SpoVG is a small bacterial protein, annotated as a putative septation protein. The site in question combines an asparagine-rich loop, the strands beside it and one face of a helix, and the binder is an antibody Fv. All the structures and binding changes described here are computed predictions, and none has been measured.

Target sequence: MEVTEVKVFPVQEDRLKAYVTITFDHCFVVRDLKVISGNNGLFVAMPSKKRKDGTYRDMAHPLNNETRQMIESKVLEEYQKEIQKKL

Starting antibody: VH: EVQLVQSGAEVKKPGSSVKVSCKASGGTLKFFNVSWVRQAPGQGLEWMGAILPLFGTANYAQKFQGRVTITADESTSTAYMELSSLRSEDTAVYYCARGGYGGQGPTYWGQGTLVTVSS VL: NFMLTQPHSVSESPGKTVTISCTRSSGNIGDNNVQWYQQRPGSAPTTVIYENSKRASGVPDRFSGSIDSSSNSASLTISGLKTEDEADYYCQSHDSSTNSWIFGGGTKLTVL

A model of the two together, with the target as the first chain:
């Protein structure tokens, strides 16, 4: 399973840096990922839904660390490219 | 697995400055806060500040505000900490540390750099 | 900034279990992830626990971490103690209000 496309939509907020859409194997799309500036730098938040009790549940997420790191690496490299277009 | 390699030990006189480097191999620093932490002989760990290299933004502990400067060179995957107006109580081992993506993952530590300030 | 308080020292015999506490002075322990670092004499710290309870690569499963909201604390538990576990242990968390790292004072573990 490979990430075959990343679309990054930067925003002008303090912690939230971008919305992201990813495509796997040219055939499956996940929307509403986010680039967040967190305590130890940038990370990629998975799309989530607020439950009735006020907690959040991820609607899509990696099942292992290798997949999480692969997604984060590809998204953050594309985020860097996108913000550099404005320079 | 990222490895952080720091510059060598230094002996400094009071009133001078020191600049310690921290180079990453097997990974990048650009998306991560890189922290600097010191440890005086026989003492605990003390956070000094951090930088996010992608934006070049640094944040400092109040104790060191005005004396510490933390910078990064993304082209060489290297972070730097410079401490000025050195005093004998600044004698310590200085560490760099890089967290995982947004605090998700282990902290990776440099080997440490001994800075000795003697009159 | 909040403070993280650890016992200064703990000791226990090989094969036994020890728990090192890390109590947060204000706010909630669950607000930010807790890391645990091991530092052997003359060496740099290394991560043993991150994200409250996850073991770093190569750390034996006899090391475990937890948090407890009622006592506002984190705990590092080491079972089946070995002499090689003799080290200083630090807890660490993040203070979001100042964007700072906060370390506990450290705990010297002696294995008798």
């Amino acid at each position: 399973m490979e990430v075959t496309e990343v679309k990054v939509f930067p925003v002008q907020e303090d912690r939230l840096k971008a919305y992201v859409t990813i495509t796997f194997d040219h055939c499956f799309v996940v929307r509403d990922l986010k680039v967040i500036s967190g305590n130890n730098g940038l990370f990629v938040a998975m799309p989530s839904k607020k439950r009735k009790d006020g907690t959040y549940r991820d609607m899509a997420h990696p099942l292992n660390n290798e997949t999480r790191q692969m997604i984060e690496s590809k998204v953050l490299e594309e985020y860097q490219k996108e913000i550099q277009k404005k320079l | 697995e990222v490895q952080l390699v720091q510059s060598g030990a230094e002996v400094k006189k009071p009133g001078s400055s020191v600049k310690v480097s921290c180079k990453a191999s097997g990974g990048t620093l650009k998306f991560f806060n890189v922290s600097w932490v010191r440890q005086a002989p026989g003492q605990g760990l003390e956070w000094m500040g951090a930088i996010l290299p992608l934006f070049g933004t640094a944040n400092y502990a109040q104790k060191f505000q005005g004396r510490v400067t933390i910078t990064a060179d993304e082209s060489t995957s290297t972070a730097y900490m410079e401490l000025s107006s050195l005093r004998s109580e600044d004698t310590a081992v200085y560490y760099c540390a890089r967290g995982g993506y947004g605090g998700q993952g282990p902290t990776y530590w440099g080997q440490g750099t001994l800075v000795t300030v003697s009159s | 900034n909040f403070m993280l308080t650890q016992p200064h020292s703990v000791s226990e015999s090989p094969g036994k279990t020890v728990t090192i506490s890390c109590t947060r002075s204000s706010g909630n322990i669950g607000d930010n992830n807790v890391q645990w670092y091991q530092q052997r004499p003359g060496s740099a710290p290394t991560t043993v626990i991150y994200e409250n309870s996850k073991r770093a690569s190569g750390v034996p499963d006899r090391f475990s971490g937890s948090i407890d909201s009622s006592s506002n604390s984190a705990s590092l538990t080491i079972s089946g103690l070995k002499t090689e576990d003799e080290a200083d242990y630090y807890c660490q968390s993040h203070d979001s209000s100042t964007n700072s790292w906060i370390f506990g004072g450290g705990t010297k573990l002696t294995v008798l």

Antibody residues carry H: for the heavy chain or L: for the light chain and are numbered sequentially along each. Target residues have no prefix. At the start, CDR-H1 and CDR-L3 meet the loop at N39 and N40, while the heavy-chain CDRs cover L42 on a strand and the helix from E72 to I83. Each mutant is made from the current lead, the best design so far, and compared with it.

H:N33 shares the loop with L:W101, a CDR-L3 residue that hydrogen-bonds to N40. Is it true that the L:W101->K mutant binds more poorly than the starting antibody?

Prediction: No, it should bind far more strongly, and it becomes the current lead. Lysine keeps the bond to N40 and adds one to the backbone of N39, probably because a flexible amine reaches the loop's oxygens more easily than a rigid indole. CDR-H3 also shifts: H:Y101 trades L76 for Q69, the H:G102 backbone bonds to E72 instead of L42, and the H:G103 backbone picks up N40.

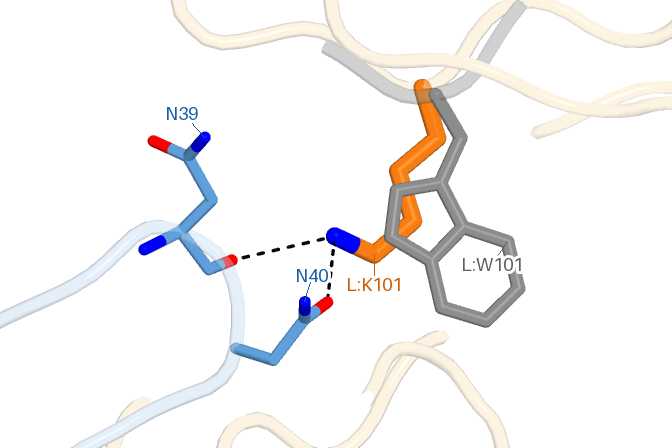
L:W101->K beside N39 and N40, with the old side chain in gray, the new one in orange and target residues in blue. The close-ups each come from a single predicted structure, whose polar contacts are dashed; the text goes by what most predictions agree on, which may be fewer bonds.

In CDR-H1, H:F31 lies against L42, L76, E77 and Q80, its backbone bonded to that of L42. H:N33 bonds to the backbones of N39 and N40, and the H:Q104 backbone in CDR-H3 also reaches N40. With H:F31->N, H:N33->T and H:Q104->T, does the antibody become less sticky?

Prediction: Yes, far less sticky in the model, which finds no reliable placement for it. Losing the phenyl ring is a plausible cause, but this mutant cannot separate the three mutations.

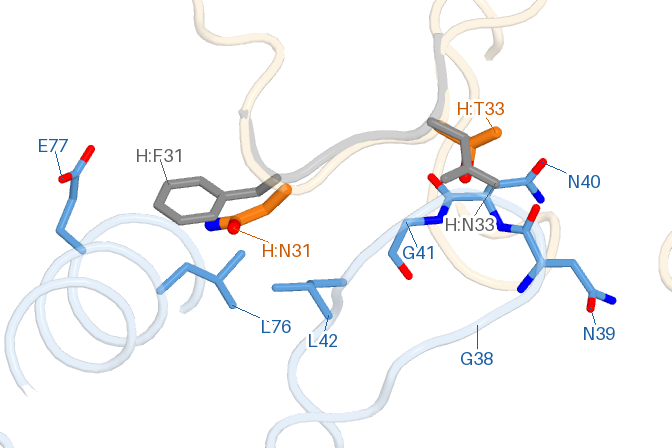
H:F31->N and H:N33->T laid onto the earlier design's pose, near N39, N40, L42, L76 and E77.

H:L52 in CDR-H2 rests against L42. Should H:L52->T go into an affinity-maturation round?

Prediction: No, it is expected to undermine binding. Threonine only grazes G41 and L42. Although H:F55 now reaches L42, H:F31 stops packing there and H:N33 loses its bond to N39. A shorter, more polar side chain probably covers this hydrophobic spot less well.

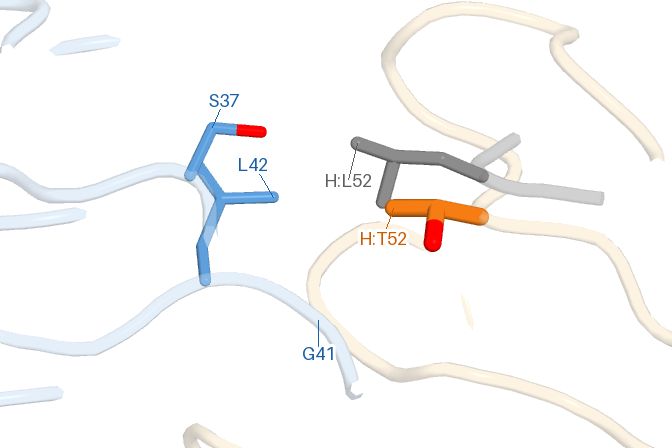
H:L52->T with S37, G41 and L42.

H:F31 spans L42 and the helix, H:N33 holds the loop, and H:L52 touches L42. Which label fits H:F31->M, H:N33->S and H:L52->F together: beneficial, detrimental or neutral?

Prediction: Strongly detrimental to computed binding. The modelled complex is too uncertain to read contacts from. Reshaping two side chains around L42 may spoil the fit, though the serine could contribute too.

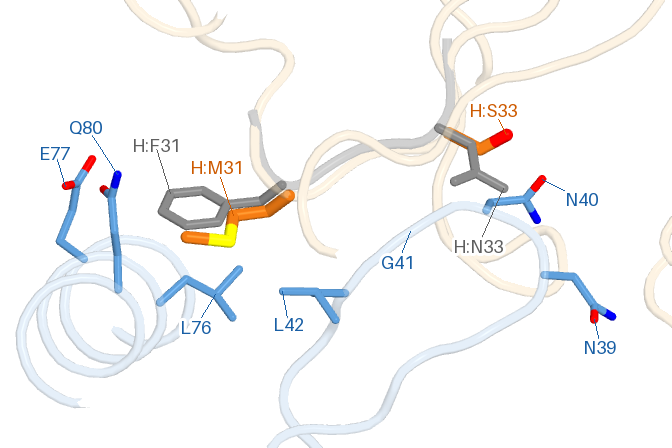
H:F31->M and H:N33->S laid onto the earlier design's pose, near N39, N40, L42, L76, E77 and Q80.

H:P106 in CDR-H3 only brushes N40. Is H:P106->L worth making?

Prediction: Probably, yes. A gain in binding is predicted, and this mutant becomes the current lead. Leucine has no lasting contact with the target, so the contacts do not explain the gain. Removing proline's backbone constraint may help CDR-H3 settle.

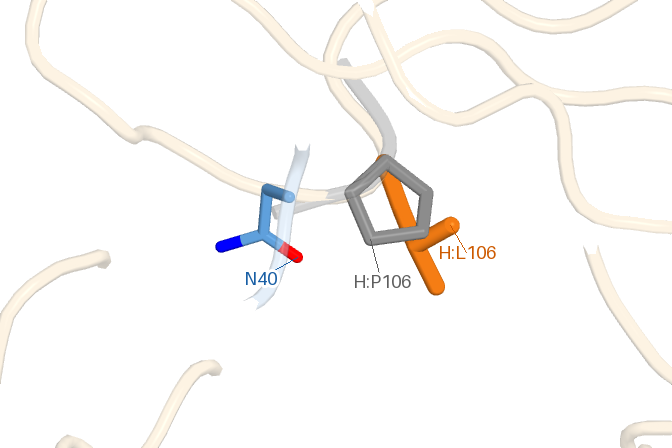
H:P106->L with N40.

The H:F31 ring still sits among L42, L76, E77 and Q80. Would the antibody bind better or worse after H:F31->N alone?

Prediction: Far worse, according to the model, with no trustworthy bound arrangement. A small polar amide is probably a poor substitute for a ring lying against leucines. This mutation could be enough to account for the earlier triple mutant that contained it.

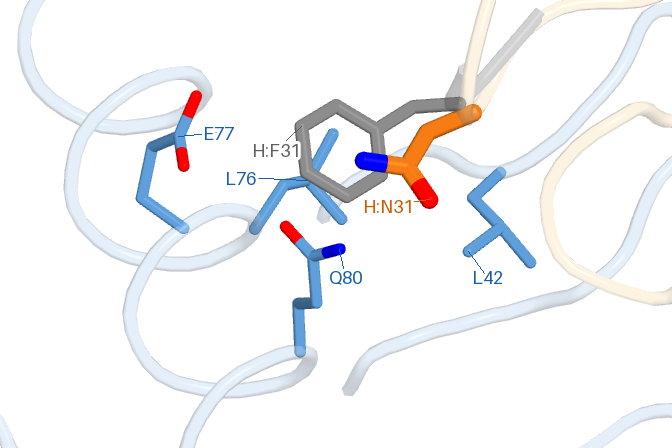
H:F31->N laid onto the earlier design's pose, among L42, L76, E77 and Q80.

At the loop, H:N33 and L:K101 each hydrogen-bond to N39 and N40, while L:H94 in CDR-L3 leans on N39 and bonds to it. Is it true that combining H:N33->L, L:H94->D and L:K101->N gives poorer binding than the current lead?

Prediction: Yes, weaker binding is expected. L:D94 preserves the N39 contacts and H:L33 still holds N40, but the bond from position 33 to N39 is gone. L:N101 makes no stable contact, and H:Y101 loses a bond to S73. The likely cost is a thinner hydrogen-bond network, since leucine has no polar group to offer and asparagine lacks lysine's reach.

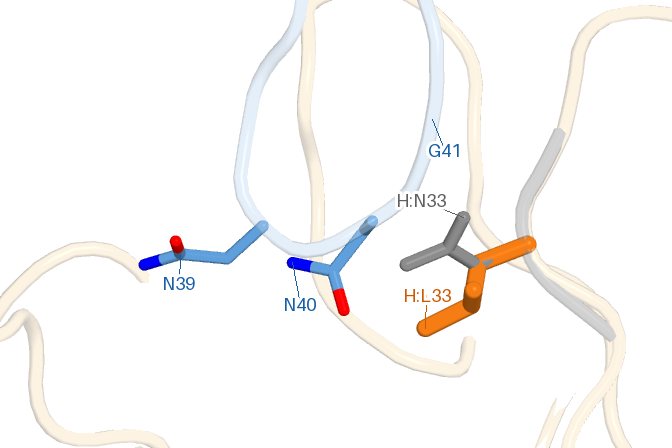
H:N33->L beside N39, N40 and G41.

H:T28 in CDR-H1 and L:S53 in CDR-L2 have no consistent target contact, whereas L:H94 engages N39. Do H:T28->S, L:S53->T and L:H94->S make the antibody less sticky?

Prediction: Yes, it is computed to be less sticky. The first two positions remain uninvolved, and L:S94 hardly reaches N39. Losing histidine's packing and hydrogen bond is the simplest explanation, although that mutation is not tested alone.

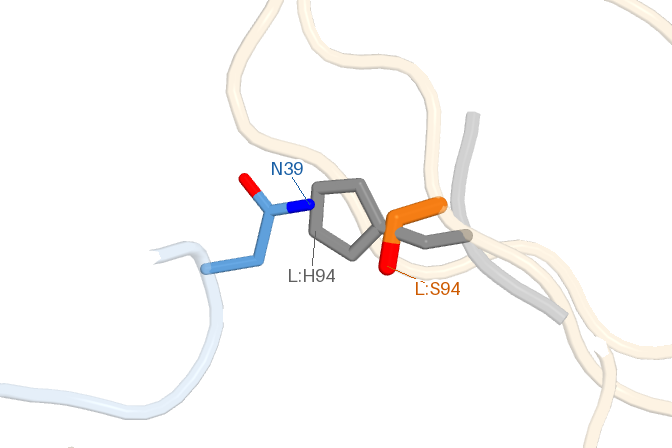
L:H94->S beside N39.

H:F32 in CDR-H1 skims N40, G41 and L42, H:N33 bonds to the loop backbone, and H:L54 in CDR-H2 rests on Y79 and Q80. Should H:F32->Y, H:N33->T and H:L54->I go into a maturation round?

Prediction: Yes, together they are predicted to boost binding, and all three enter the current lead. H:Y32 lies against E72 and hydrogen-bonds to it, a natural pairing of hydroxyl and carboxylate. H:T33 gives up N39 but adds a bond to the N40 backbone, and H:I54 extends its packing to L42. Elsewhere, the H:Q104 backbone gains a bond to N40 and H:Y101 loses its bond to S73. Any of the three mutations might contribute.

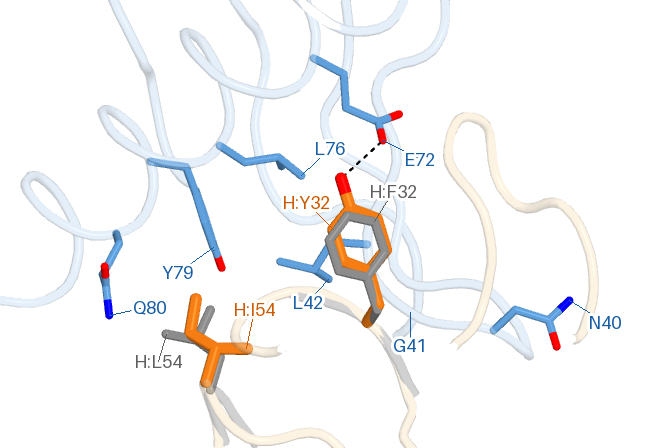
H:L54->I and H:F32->Y with N40, L42, E72, Y79 and Q80.

H:I54 now touches L42, Y79 and Q80. Is the reversal H:I54->L beneficial, detrimental or neutral?

Prediction: Neutral for modelled binding, so the current lead keeps isoleucine. Leucine holds Y79 and Q80 but lets go of L42, and H:F55 leaves K17. Either isomer appears to serve, which suggests that the preceding gain comes from H:Y32, H:T33 or both.

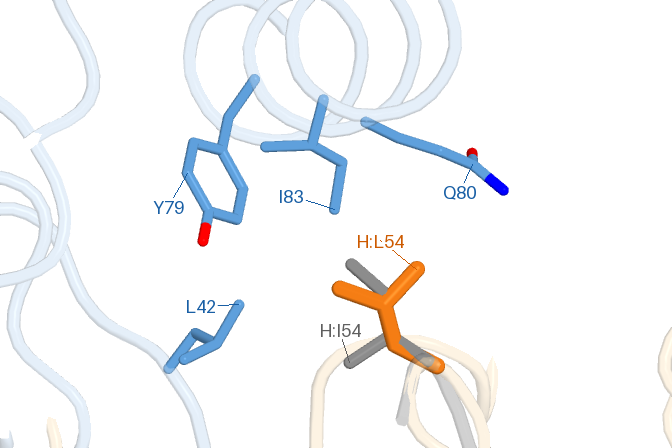
H:I54->L with L42, Y79, Q80 and I83.

H:Y32 bonds to E72, H:I54 lies between L42 and the helix, and L:N32 in CDR-L1 lightly touches N39. Is the combination of H:Y32->F, H:I54->L and L:N32->G worth making?

Prediction: Probably not, as binding is predicted to fall. H:F32 cannot hydrogen-bond to E72, H:L54 loses L42, L:G32 has no regular contact, and the H:Q104 bond to N40 disappears. Because H:I54->L is neutral alone, the missing hydroxyl is a reasonable suspect, though the glycine may also matter.

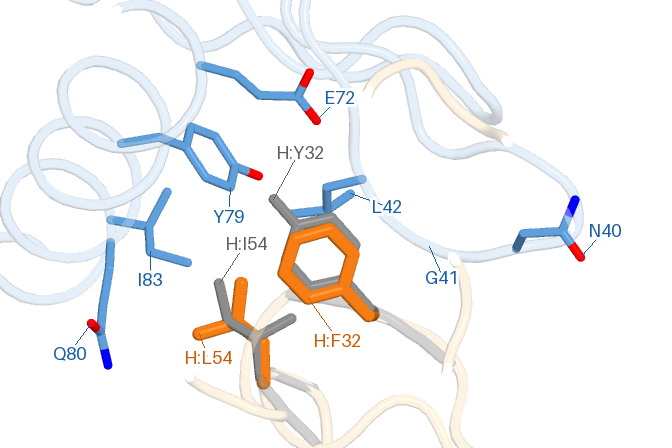
H:I54->L and H:Y32->F with N40, L42, E72, Y79 and Q80.

Next to the bond between H:Y32 and E72, H:T33 holds N40, and L:K101 bonds to N39 and N40. Would binding be better or worse after H:Y32->F, H:T33->A and L:K101->R?

Prediction: Worse, by the model's estimate. Arginine reproduces lysine's bonds and H:I54 gains I83, but H:F32 loses E72. H:A33 keeps its packing and backbone pairing with N40 without threonine's extra bond, and H:Q104 releases N40. The contacts point toward the lost hydroxyls more than the arginine.

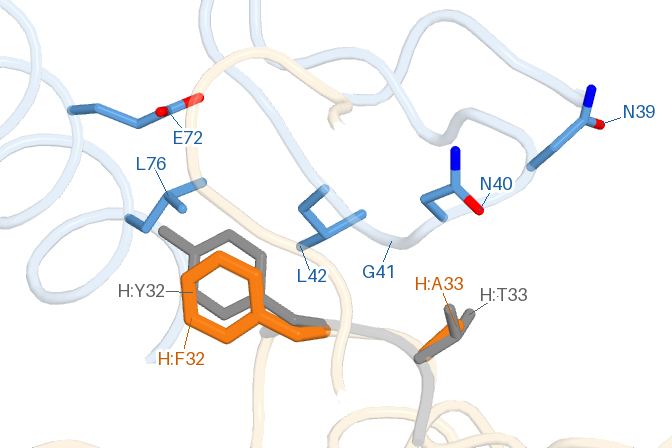
H:T33->A and H:Y32->F with N39, N40, L42 and E72.

H:F31 continues to pair with the L42 backbone and to press against L42, L76, E77 and Q80. Is it true that H:F31->M on its own binds more poorly than the current lead?

Prediction: Yes, predicted binding is far weaker. Methionine keeps the backbone bond and still touches L42, L76 and Q80, but not E77. Its neighbors suffer too: H:K30 loses its salt bridge to E77 and its hydrogen bond to Q80, and H:Y32 no longer packs against E72. Hydrophobicity alone seems insufficient, and the flat, rigid ring may position this whole stretch of CDR-H1.

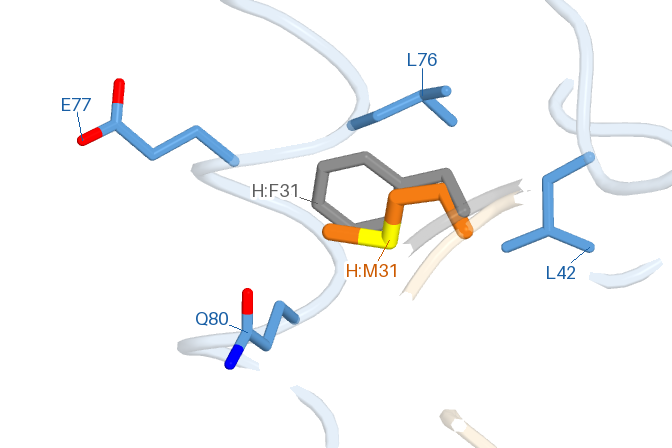
H:F31->M among L42, L76, E77 and Q80.

While H:F31 bridges strand and helix, H:F55 in CDR-H2 covers K17 and L42, and H:Y101 in CDR-H3 rests on Q69 and E72. With H:F31->R, H:F55->W and H:Y101->W, does the antibody become less sticky?

Prediction: Yes, it is expected to be far less sticky, and no dependable complex emerges. Placing a charge against L42 and L76 is probably costly, in keeping with the other replacements of H:F31. The bulkier tryptophans cannot be judged separately.

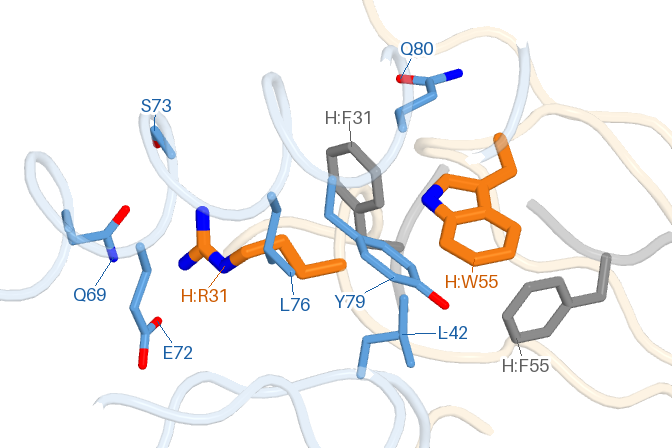
H:F31->R and H:F55->W with L42, E72, L76, Y79 and Q80.

H:Y32 engages E72, H:F55 contacts K17 and L42, and L:K101 holds N39 and N40. Should H:Y32->S, H:F55->Y and L:K101->V go into a maturation round?

Prediction: No, they are predicted to undermine binding severely. H:S32 only skims N40 and G41, H:Y55 exchanges its packing for a hydrogen bond to Y79, and L:V101 loses its hold on the loop. Serine is probably too short and valine cannot donate a side-chain hydrogen bond, but the share of each mutation is unknown.

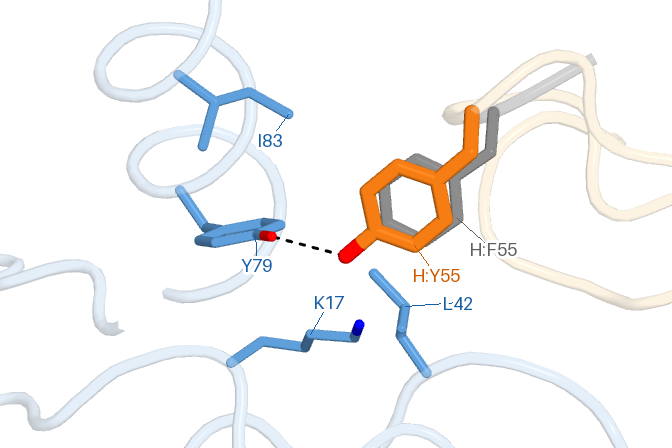
H:F55->Y with K17, L42, Y79 and I83.

The best design overall carries L:W101->K, H:P106->L, H:F32->Y, H:N33->T and H:L54->I. It is predicted to bind far better than the start, and its interface is modelled with confidence.

Final antibody: VH: EVQLVQSGAEVKKPGSSVKVSCKASGGTLKFYTVSWVRQAPGQGLEWMGAILPIFGTANYAQKFQGRVTITADESTSTAYMELSSLRSEDTAVYYCARGGYGGQGLTYWGQGTLVTVSS VL: NFMLTQPHSVSESPGKTVTISCTRSSGNIGDNNVQWYQQRPGSAPTTVIYENSKRASGVPDRFSGSIDSSSNSASLTISGLKTEDEADYYCQSHDSSTNSKIFGGGTKLTVL

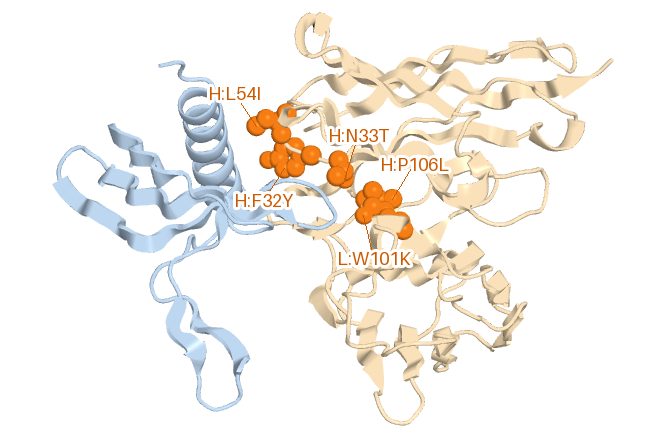
The final complex, with the target in pale blue, the antibody in pale orange and the side chains that differ from the start as orange spheres.

So what does SpoVG want from a binder? Above all, the predictions favor phenylalanine at H:31, lying between L42 and the helix at L76, E77 and Q80. Around it they favor hydrophobic cover, with leucine at H:52 and either isoleucine or leucine at H:54, while H:F55 extends the patch to K17. Polar partners line the helix: H:K30 pairs with E77 and Q80, and tyrosine at H:32 bonds to E72, although the case for that tyrosine rests on combined mutations.

At N39 and N40, the predictions favor hydrogen-bonding side chains that can reach the loop. Lysine at L:101 has the clearest support, with threonine at H:33 and histidine at L:94 supported only through combinations. CDR-H3 contributes backbone bonds and the packing of H:Y101, and leucine is preferred to proline at H:106 despite making no lasting contact.

The predictions argue against replacing H:F31, even with methionine, and against threonine at H:52. More tentatively, they warn against short side chains at L:101, serine at L:94, and stripping the hydroxyls from H:Y32 and H:T33.